# Side-chain replacements in an antibody Fv against Orbaceae acylphosphatase

Target, acylphosphatase from Orbaceae: MPTIQHSNTHSCIVMHIVGRVQGVGFRFFTYQKAKSLNLSGYVKNLDNGDVEIVACGKINQVEALIEWIKQGGPASANITHYSVKQIQLHEHYTSFNVKY

Starting Fv: VH: QVQLVQSGAEVKKPGASVKVSCKASGYTLTFQGISWVRQAPGQGIEWMGWILIYSGDTNYAQKVQGRVTMTTDRSTSTAYMDLRSLRSDDTAVYYCARGGFWYSVTRGTTVDMDVWGQGTTVTVSS VL: DVVMTQSPLSLPVTLGQPASISCRSSQSLLNIYGNYDLNWFQQRPGQSPRRLIYKASNRDSGVPDRFSGSGSGTDFTLKISRVEAEDVGFYYCMQNLFEPLTFGGGTKVEIK

This is the structural model for those sequences.
Amino acid sequence: MPTIQHSNTHSCIVMHIVGRVQGVGFRFFTYQKAKSLNLSGYVKNLDNGDVEIVACGKINQVEALIEWIKQGGPASANITHYSVKQIQLHEHYTSFNVKY
Amino acid sequence: QVQLVQSGAEVKKPGASVKVSCKASGYTLTFQGISWVRQAPGQGIEWMGWILIYSGDTNYAQKVQGRVTMTTDRSTSTAYMDLRSLRSDDTAVYYCARGGFWYSVTRGTTVDMDVWGQGTTVTVSS
Amino acid sequence: DVVMTQSPLSLPVTLGQPASISCRSSQSLLNIYGNYDLNWFQQRPGQSPRRLIYKASNRDSGVPDRFSGSGSGTDFTLKISRVEAEDVGFYYCMQNLFEPLTFGGGTKVEIK
């Protein structure tokens, strides 16, 4: 029952990020931001040029990540679309990683 | 399972206000949009607006702009829709619906409506 | 505003037979992900709406497989392969690509 542990006090989201977001250091800066917010999950490049972020943590820390994306994310990126969906995960992330 | 539970039926006179509540039960959902729609007797569904729970950002349909205020109470996972200056043609069943959201620089913000409340009947009569 | 036009307005059907509902949008509903932001809702008598289909063709969780959605661009269809008594009610399409969100006028499905 690995997903129950963090669903009662923490939230998980998936974000889908669109724009000039690959090849601009996006995953590195997202990793740094997520670590500074004590979030777990991952950031990953998608085959279509987009970026996926899964972030889990305390509600206010997840909010700070969304706000960071809303304000443009990394200065080197140009975000034209983003989506937010609250999710329940079957497994626990203990850290935040760059996925390849 | 997530449920959206709405406040009870209301009977109002023209010129009054109504405030309908929509509470998520089961567990707290902060990262959702809440849409409000209404359905007049024998009519289709009319979208009234949405609010993003975590930020309080809103967008209202033109027809109700100026008469509606949507708010949230994040501590109770409750959304509210306050409709003022009621008229008889505001008589309807009012629904809330939740879902994920997305933003586009060219099209603005939109939301899904995957889970609906049970509805709140508002009757406006003299 | 994107206008959503449903047809027919009333659809009497015989139990066990197929039913088909059309929805046409005034603009293409193609999103940036290559999907169509077209949704179908069912409203049984006396009940709130329930989402059946999202992204034009994806069945929501718990929706029977006799319901299917199809279409592209501006033309979309909801099909019920074998109508059951519980399928009586109103059906609405809705687009959520553009602000404001807009619904079709609805189609009443009833047993004749």

Heavy and light chain residues carry the prefixes H: and L: and are numbered sequentially along each chain; unprefixed residues belong to the target. All structures and binding effects here are predictions, and none has been measured.

The site combines a helix with neighboring strands. CDR-H3 runs along one strand, pairing its backbone with T80, Y82 and V84. H:F31 lies between helix and sheet, H:D57 and H:R74 form salt bridges with K70 and E63, and L:Y33 rests on H16 and V18. Each variant is compared with the parent sequence, the best design up to that point.

## H:T28I, H:Q32S and H:T109Y

This variant is superior by the score and becomes the parent sequence. H:T28 only grazes Q86, whereas isoleucine packs against N8 and makes a backbone hydrogen bond to Q86. Serine at H:32 gives up most of glutamine's contact with Q86. At H:109, tyrosine reaches farther than threonine, which has no lasting contact, and hydrogen-bonds to K70 and Y82. The three contributions cannot be separated.

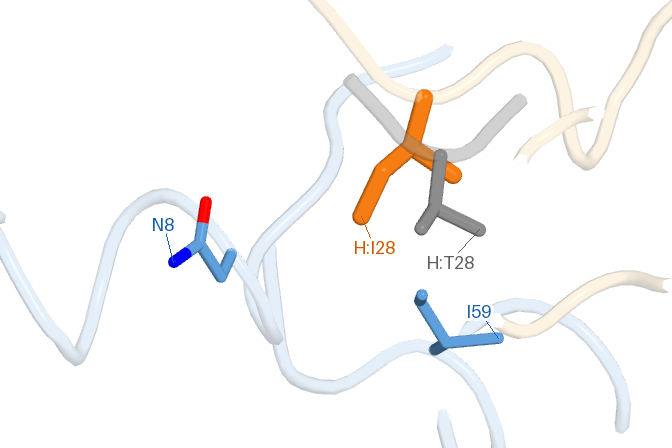
H:T28I near N8 and I59, with the old side chain gray, the new one orange and target residues blue. These views use one predicted model apiece and draw its polar contacts as dashes; the description keeps to bonds found in a majority of the models.

## H:Y54F

By the score, phenylalanine is inferior, and tyrosine stays. Both rings lie against E63 and I66 on the helix, but only tyrosine hydrogen-bonds to E67. Removing the hydroxyl probably leaves this acidic patch with a less suitable neighbor.

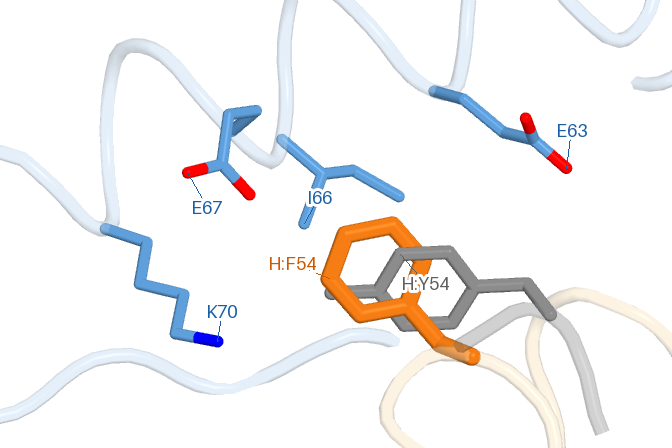
H:Y54F with E63, I66, E67 and K70.

## H:T30I, H:F31I and H:S104N

The combination is inferior by the score and is dropped. H:I30 trades a backbone hydrogen bond to Q86 for packing on I59. H:I31 keeps I13, V62, I66 and Q86 but misses S11, I59 and E63, suggesting that it fills the pocket less fully than phenylalanine. H:N104 loses serine's hydrogen bond and packing with H81, and the H:Y109 bond to Y82 also goes. New H81 contacts from H:W102, H:Y103 and L:Y33 apparently do not compensate.

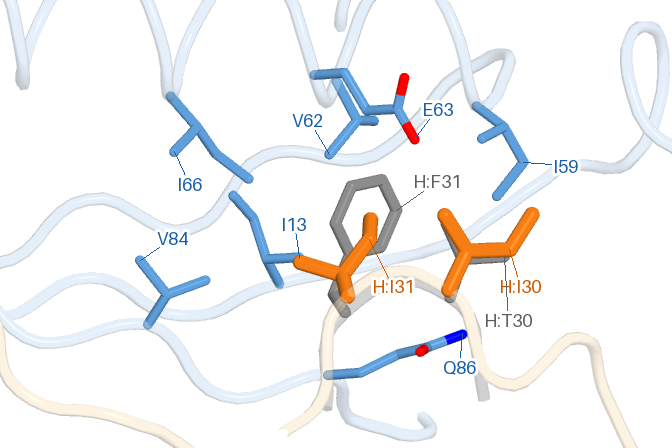
H:F31I and H:T30I among I13, I59, V62, E63, I66, V84 and Q86.

## H:S32K

Lysine proves inferior by the score, so serine remains. The longer side chain packs on Q86, but two hydrogen bonds disappear elsewhere: H:T30 to Q86 and H:Y109 to K70. Fitting a positive charge here may unsettle the surrounding loops.

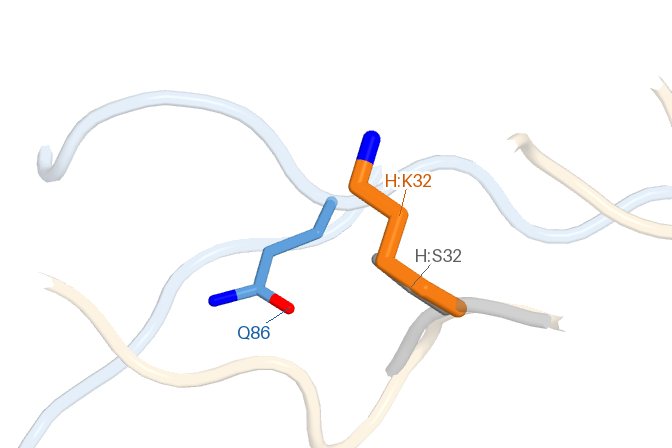
H:S32K beside Q86.

## H:F31Q, H:S32N and L:Y33F

This variant is far inferior by the score and is discarded. It yields no reliable binding geometry, so its contacts cannot be read. A plausible cause is polar glutamine replacing a ring that sits among I13, I59, V62 and I66, though the other two replacements may contribute.

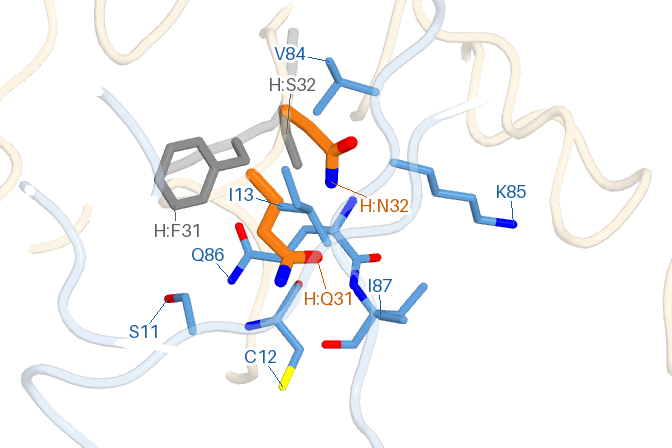
H:F31Q and H:S32N, laid onto the parent's pose, with S11, C12, I13, V84, K85, Q86 and I87.

## H:W102F, H:V105T and H:Y109S

The score is about level, and the parent sequence is kept. Phenylalanine packs on S83 as tryptophan does. Threonine, similar in shape to valine, preserves the packing and backbone pairing with T80 and adds a hydrogen bond to its backbone. H:S109 loses both of tyrosine's hydrogen bonds, so either these matter little or the other changes offset them.

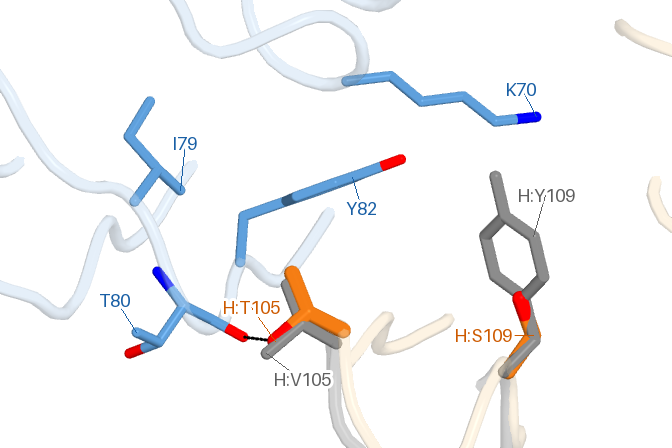
H:V105T and H:Y109S with K70, I79, T80 and Y82.

## H:G100D

Aspartate is superior by the score and enters the parent sequence. Glycine hardly meets V84 and K85, while the new side chain packs against K85 and forms a salt bridge with it. Complementing this positive charge, right beside the paired backbones, is the likely source of the gain.

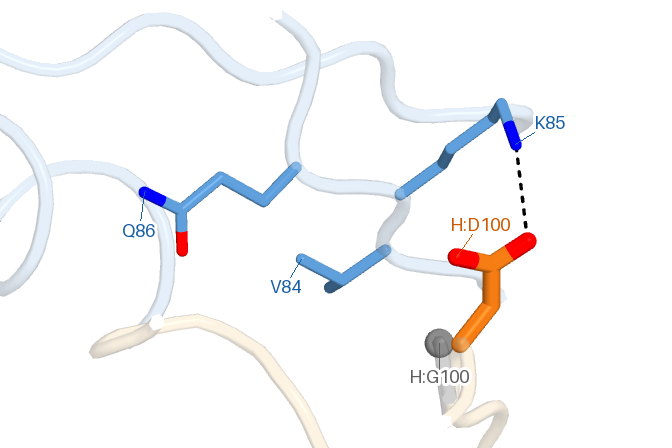
H:G100D next to V84, K85 and Q86.

## H:F101G

The score rates glycine far inferior, and it is rejected. H:F101 both packs on V84 and pairs with its backbone; with glycine, the model cannot place the antibody with confidence. Losing the ring and loosening the backbone could each undermine the pairing.

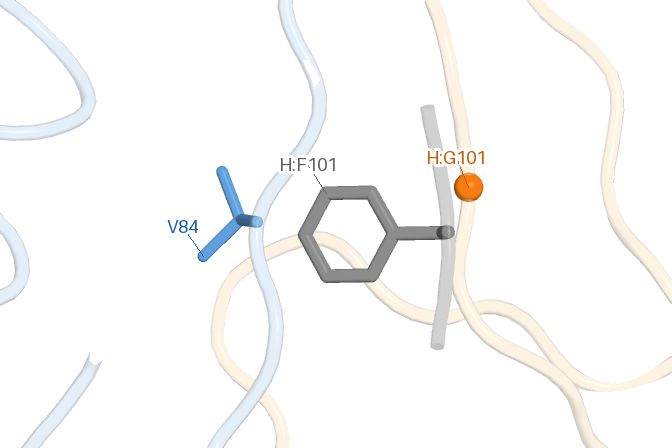
H:F101G at V84.

## H:F101A, H:Y103I and L:Y33F

Together these are far inferior by the score, and none is retained. No dependable complex emerges. The replacements remove the rings that cover V84 and Y82, along with the L:Y33 hydroxyl that bonds to H81 in the parent. The glycine result makes H:101 a suspect, without clearing the others.

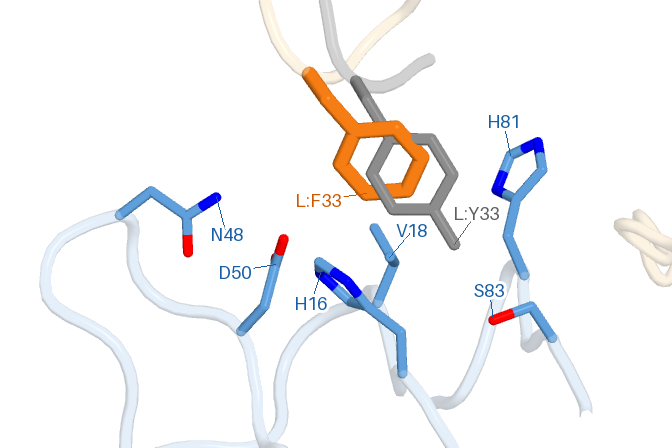
L:Y33F with H16, V18, N48, D50, H81 and S83.

## H:F101M

Methionine is far inferior by the score, leaving phenylalanine in place. It preserves both packing and backbone pairing with V84, yet contacts vanish elsewhere: H:Y27 packing on Q88, and the hydrogen bonds from H:T30 to Q86 and H:Y54 to E67. The rigid ring may help position neighboring loops in a way a flexible chain cannot.

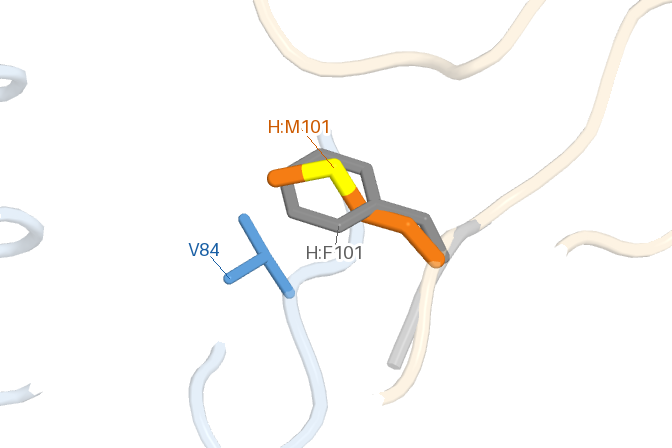
H:F101M against V84.

## H:T110G

Here glycine is superior by the score and is carried forward. Neither residue makes a lasting target contact, so contacts do not explain the gain. Glycine might let CDR-H3 adopt its bound shape more easily.

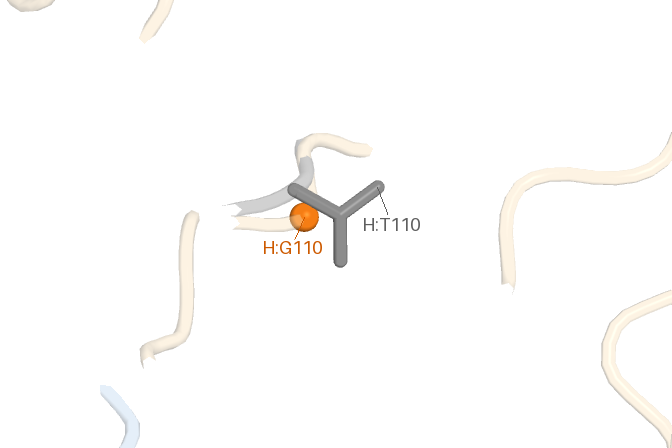
H:T110G, with no target residue near enough to be drawn.

## H:D57Y, H:Y103D and L:Y33H

By the score this set is far inferior, and the parent sequence stands. The complex is too uncertain to interpret. Tyrosine cannot reproduce the H:D57 salt bridge with K70, aspartate puts a charge where H:Y103 packs on Y82, and histidine offers a smaller ring to H16, V18 and H81. Any of these could be responsible.

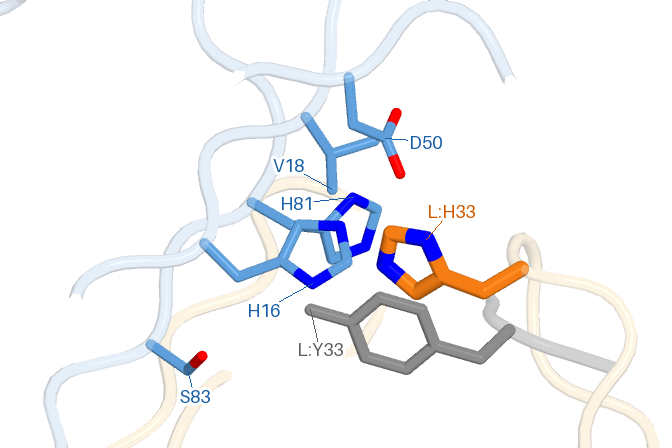
L:Y33H with H16, V18, D50, H81 and S83.

## H:F101L

Leucine comes out far inferior by the score and is not adopted. Backbone pairing with V84 survives, but packing on it does not. H:Y109 gains packing on K70, while H:I28 loses N8, H:F31 loses S11 and L:I32 loses H81. As with methionine, hydrophobicity alone seems insufficient to stand in for the flat aromatic ring.

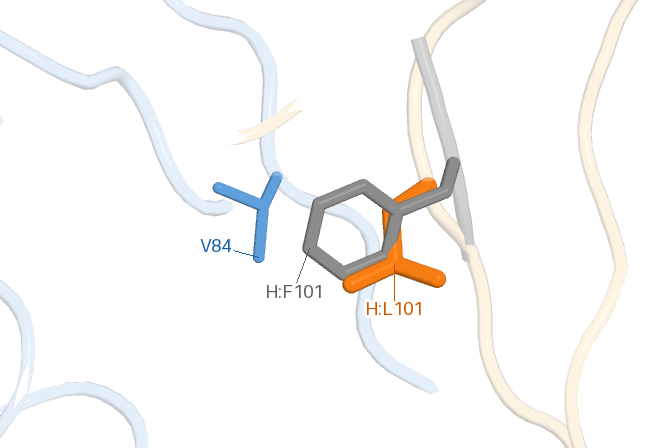
H:F101L beside V84.

## H:I28V

Valine leaves the score essentially unchanged, and isoleucine is kept. The shorter side chain no longer packs on N8, but the backbone hydrogen bond to Q86 persists. The N8 contact therefore appears to add little.

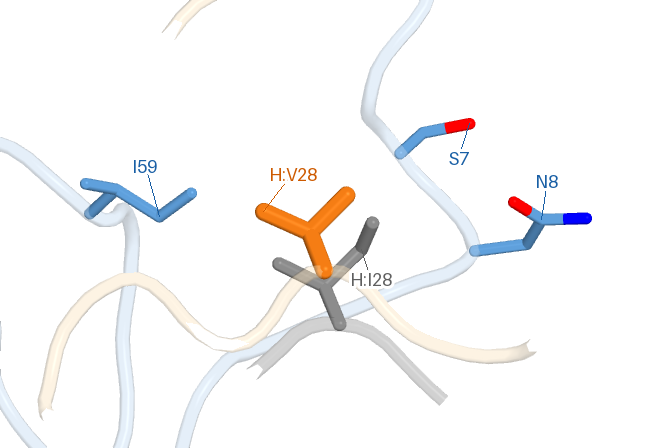
H:I28V near S7, N8 and I59.

## H:S32M

This variant is neither superior nor inferior by the score, so serine stays. Both residues only brush Q86, and the accompanying loss of H:I28 packing on N8 has no evident cost. Since methionine is tolerated, lysine's problem may be charge more than length.

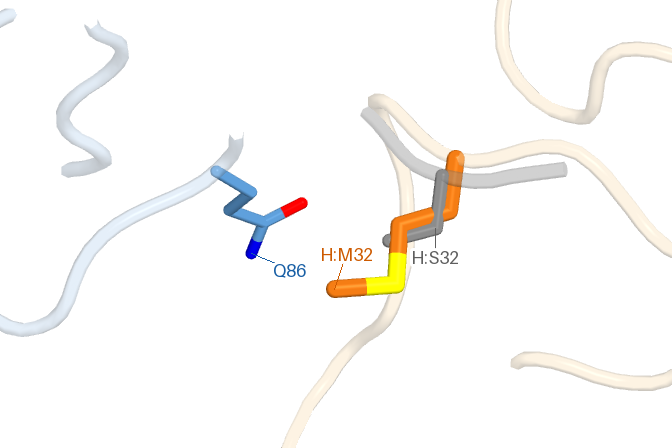
H:S32M next to Q86.

## What the predictions favor

The best design carries H:T28I, H:Q32S, H:G100D, H:T109Y and H:T110G. It is far superior to the start by the score, and its interface is modelled with confidence.

Final Fv: VH: QVQLVQSGAEVKKPGASVKVSCKASGYILTFSGISWVRQAPGQGIEWMGWILIYSGDTNYAQKVQGRVTMTTDRSTSTAYMDLRSLRSDDTAVYYCARGDFWYSVTRGYGVDMDVWGQGTTVTVSS VL: DVVMTQSPLSLPVTLGQPASISCRSSQSLLNIYGNYDLNWFQQRPGQSPRRLIYKASNRDSGVPDRFSGSGSGTDFTLKISRVEAEDVGFYYCMQNLFEPLTFGGGTKVEIK

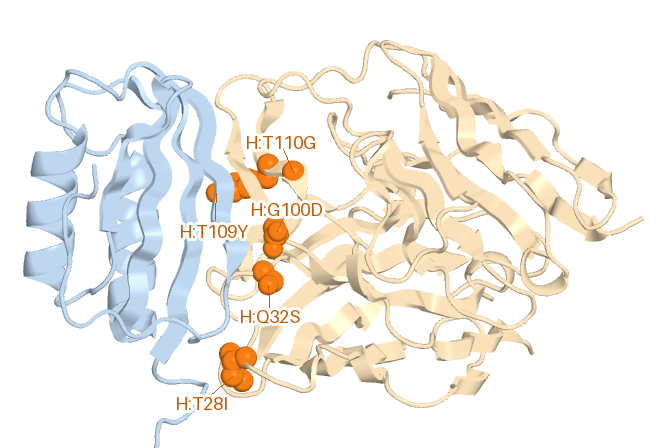
The final complex, with the target pale blue, the binder pale orange and side chains that differ from the start as orange spheres.

The predictions favor a CDR-H3 that pairs its backbone with T80, Y82 and V84, with phenylalanine at H:101. Glycine, methionine and leucine there each sharply weaken predicted binding. They also favor aspartate at H:100 facing K85, glycine at H:110, and tyrosine over phenylalanine at H:54, although its bond to E67 is absent from the final model.

H:F31 in the largely hydrophobic pocket, H:Y103 on Y82, L:Y33 on H16, V18 and H81, and H:D57 opposite K70 look worth preserving, but they are only ever replaced in combinations. There is more freedom at the edges: H:28 accepts isoleucine or valine, and H:32 serine or methionine. For predicted affinity, avoid lysine at H:32 and be wary of putting smaller or polar side chains in place of the central aromatic rings.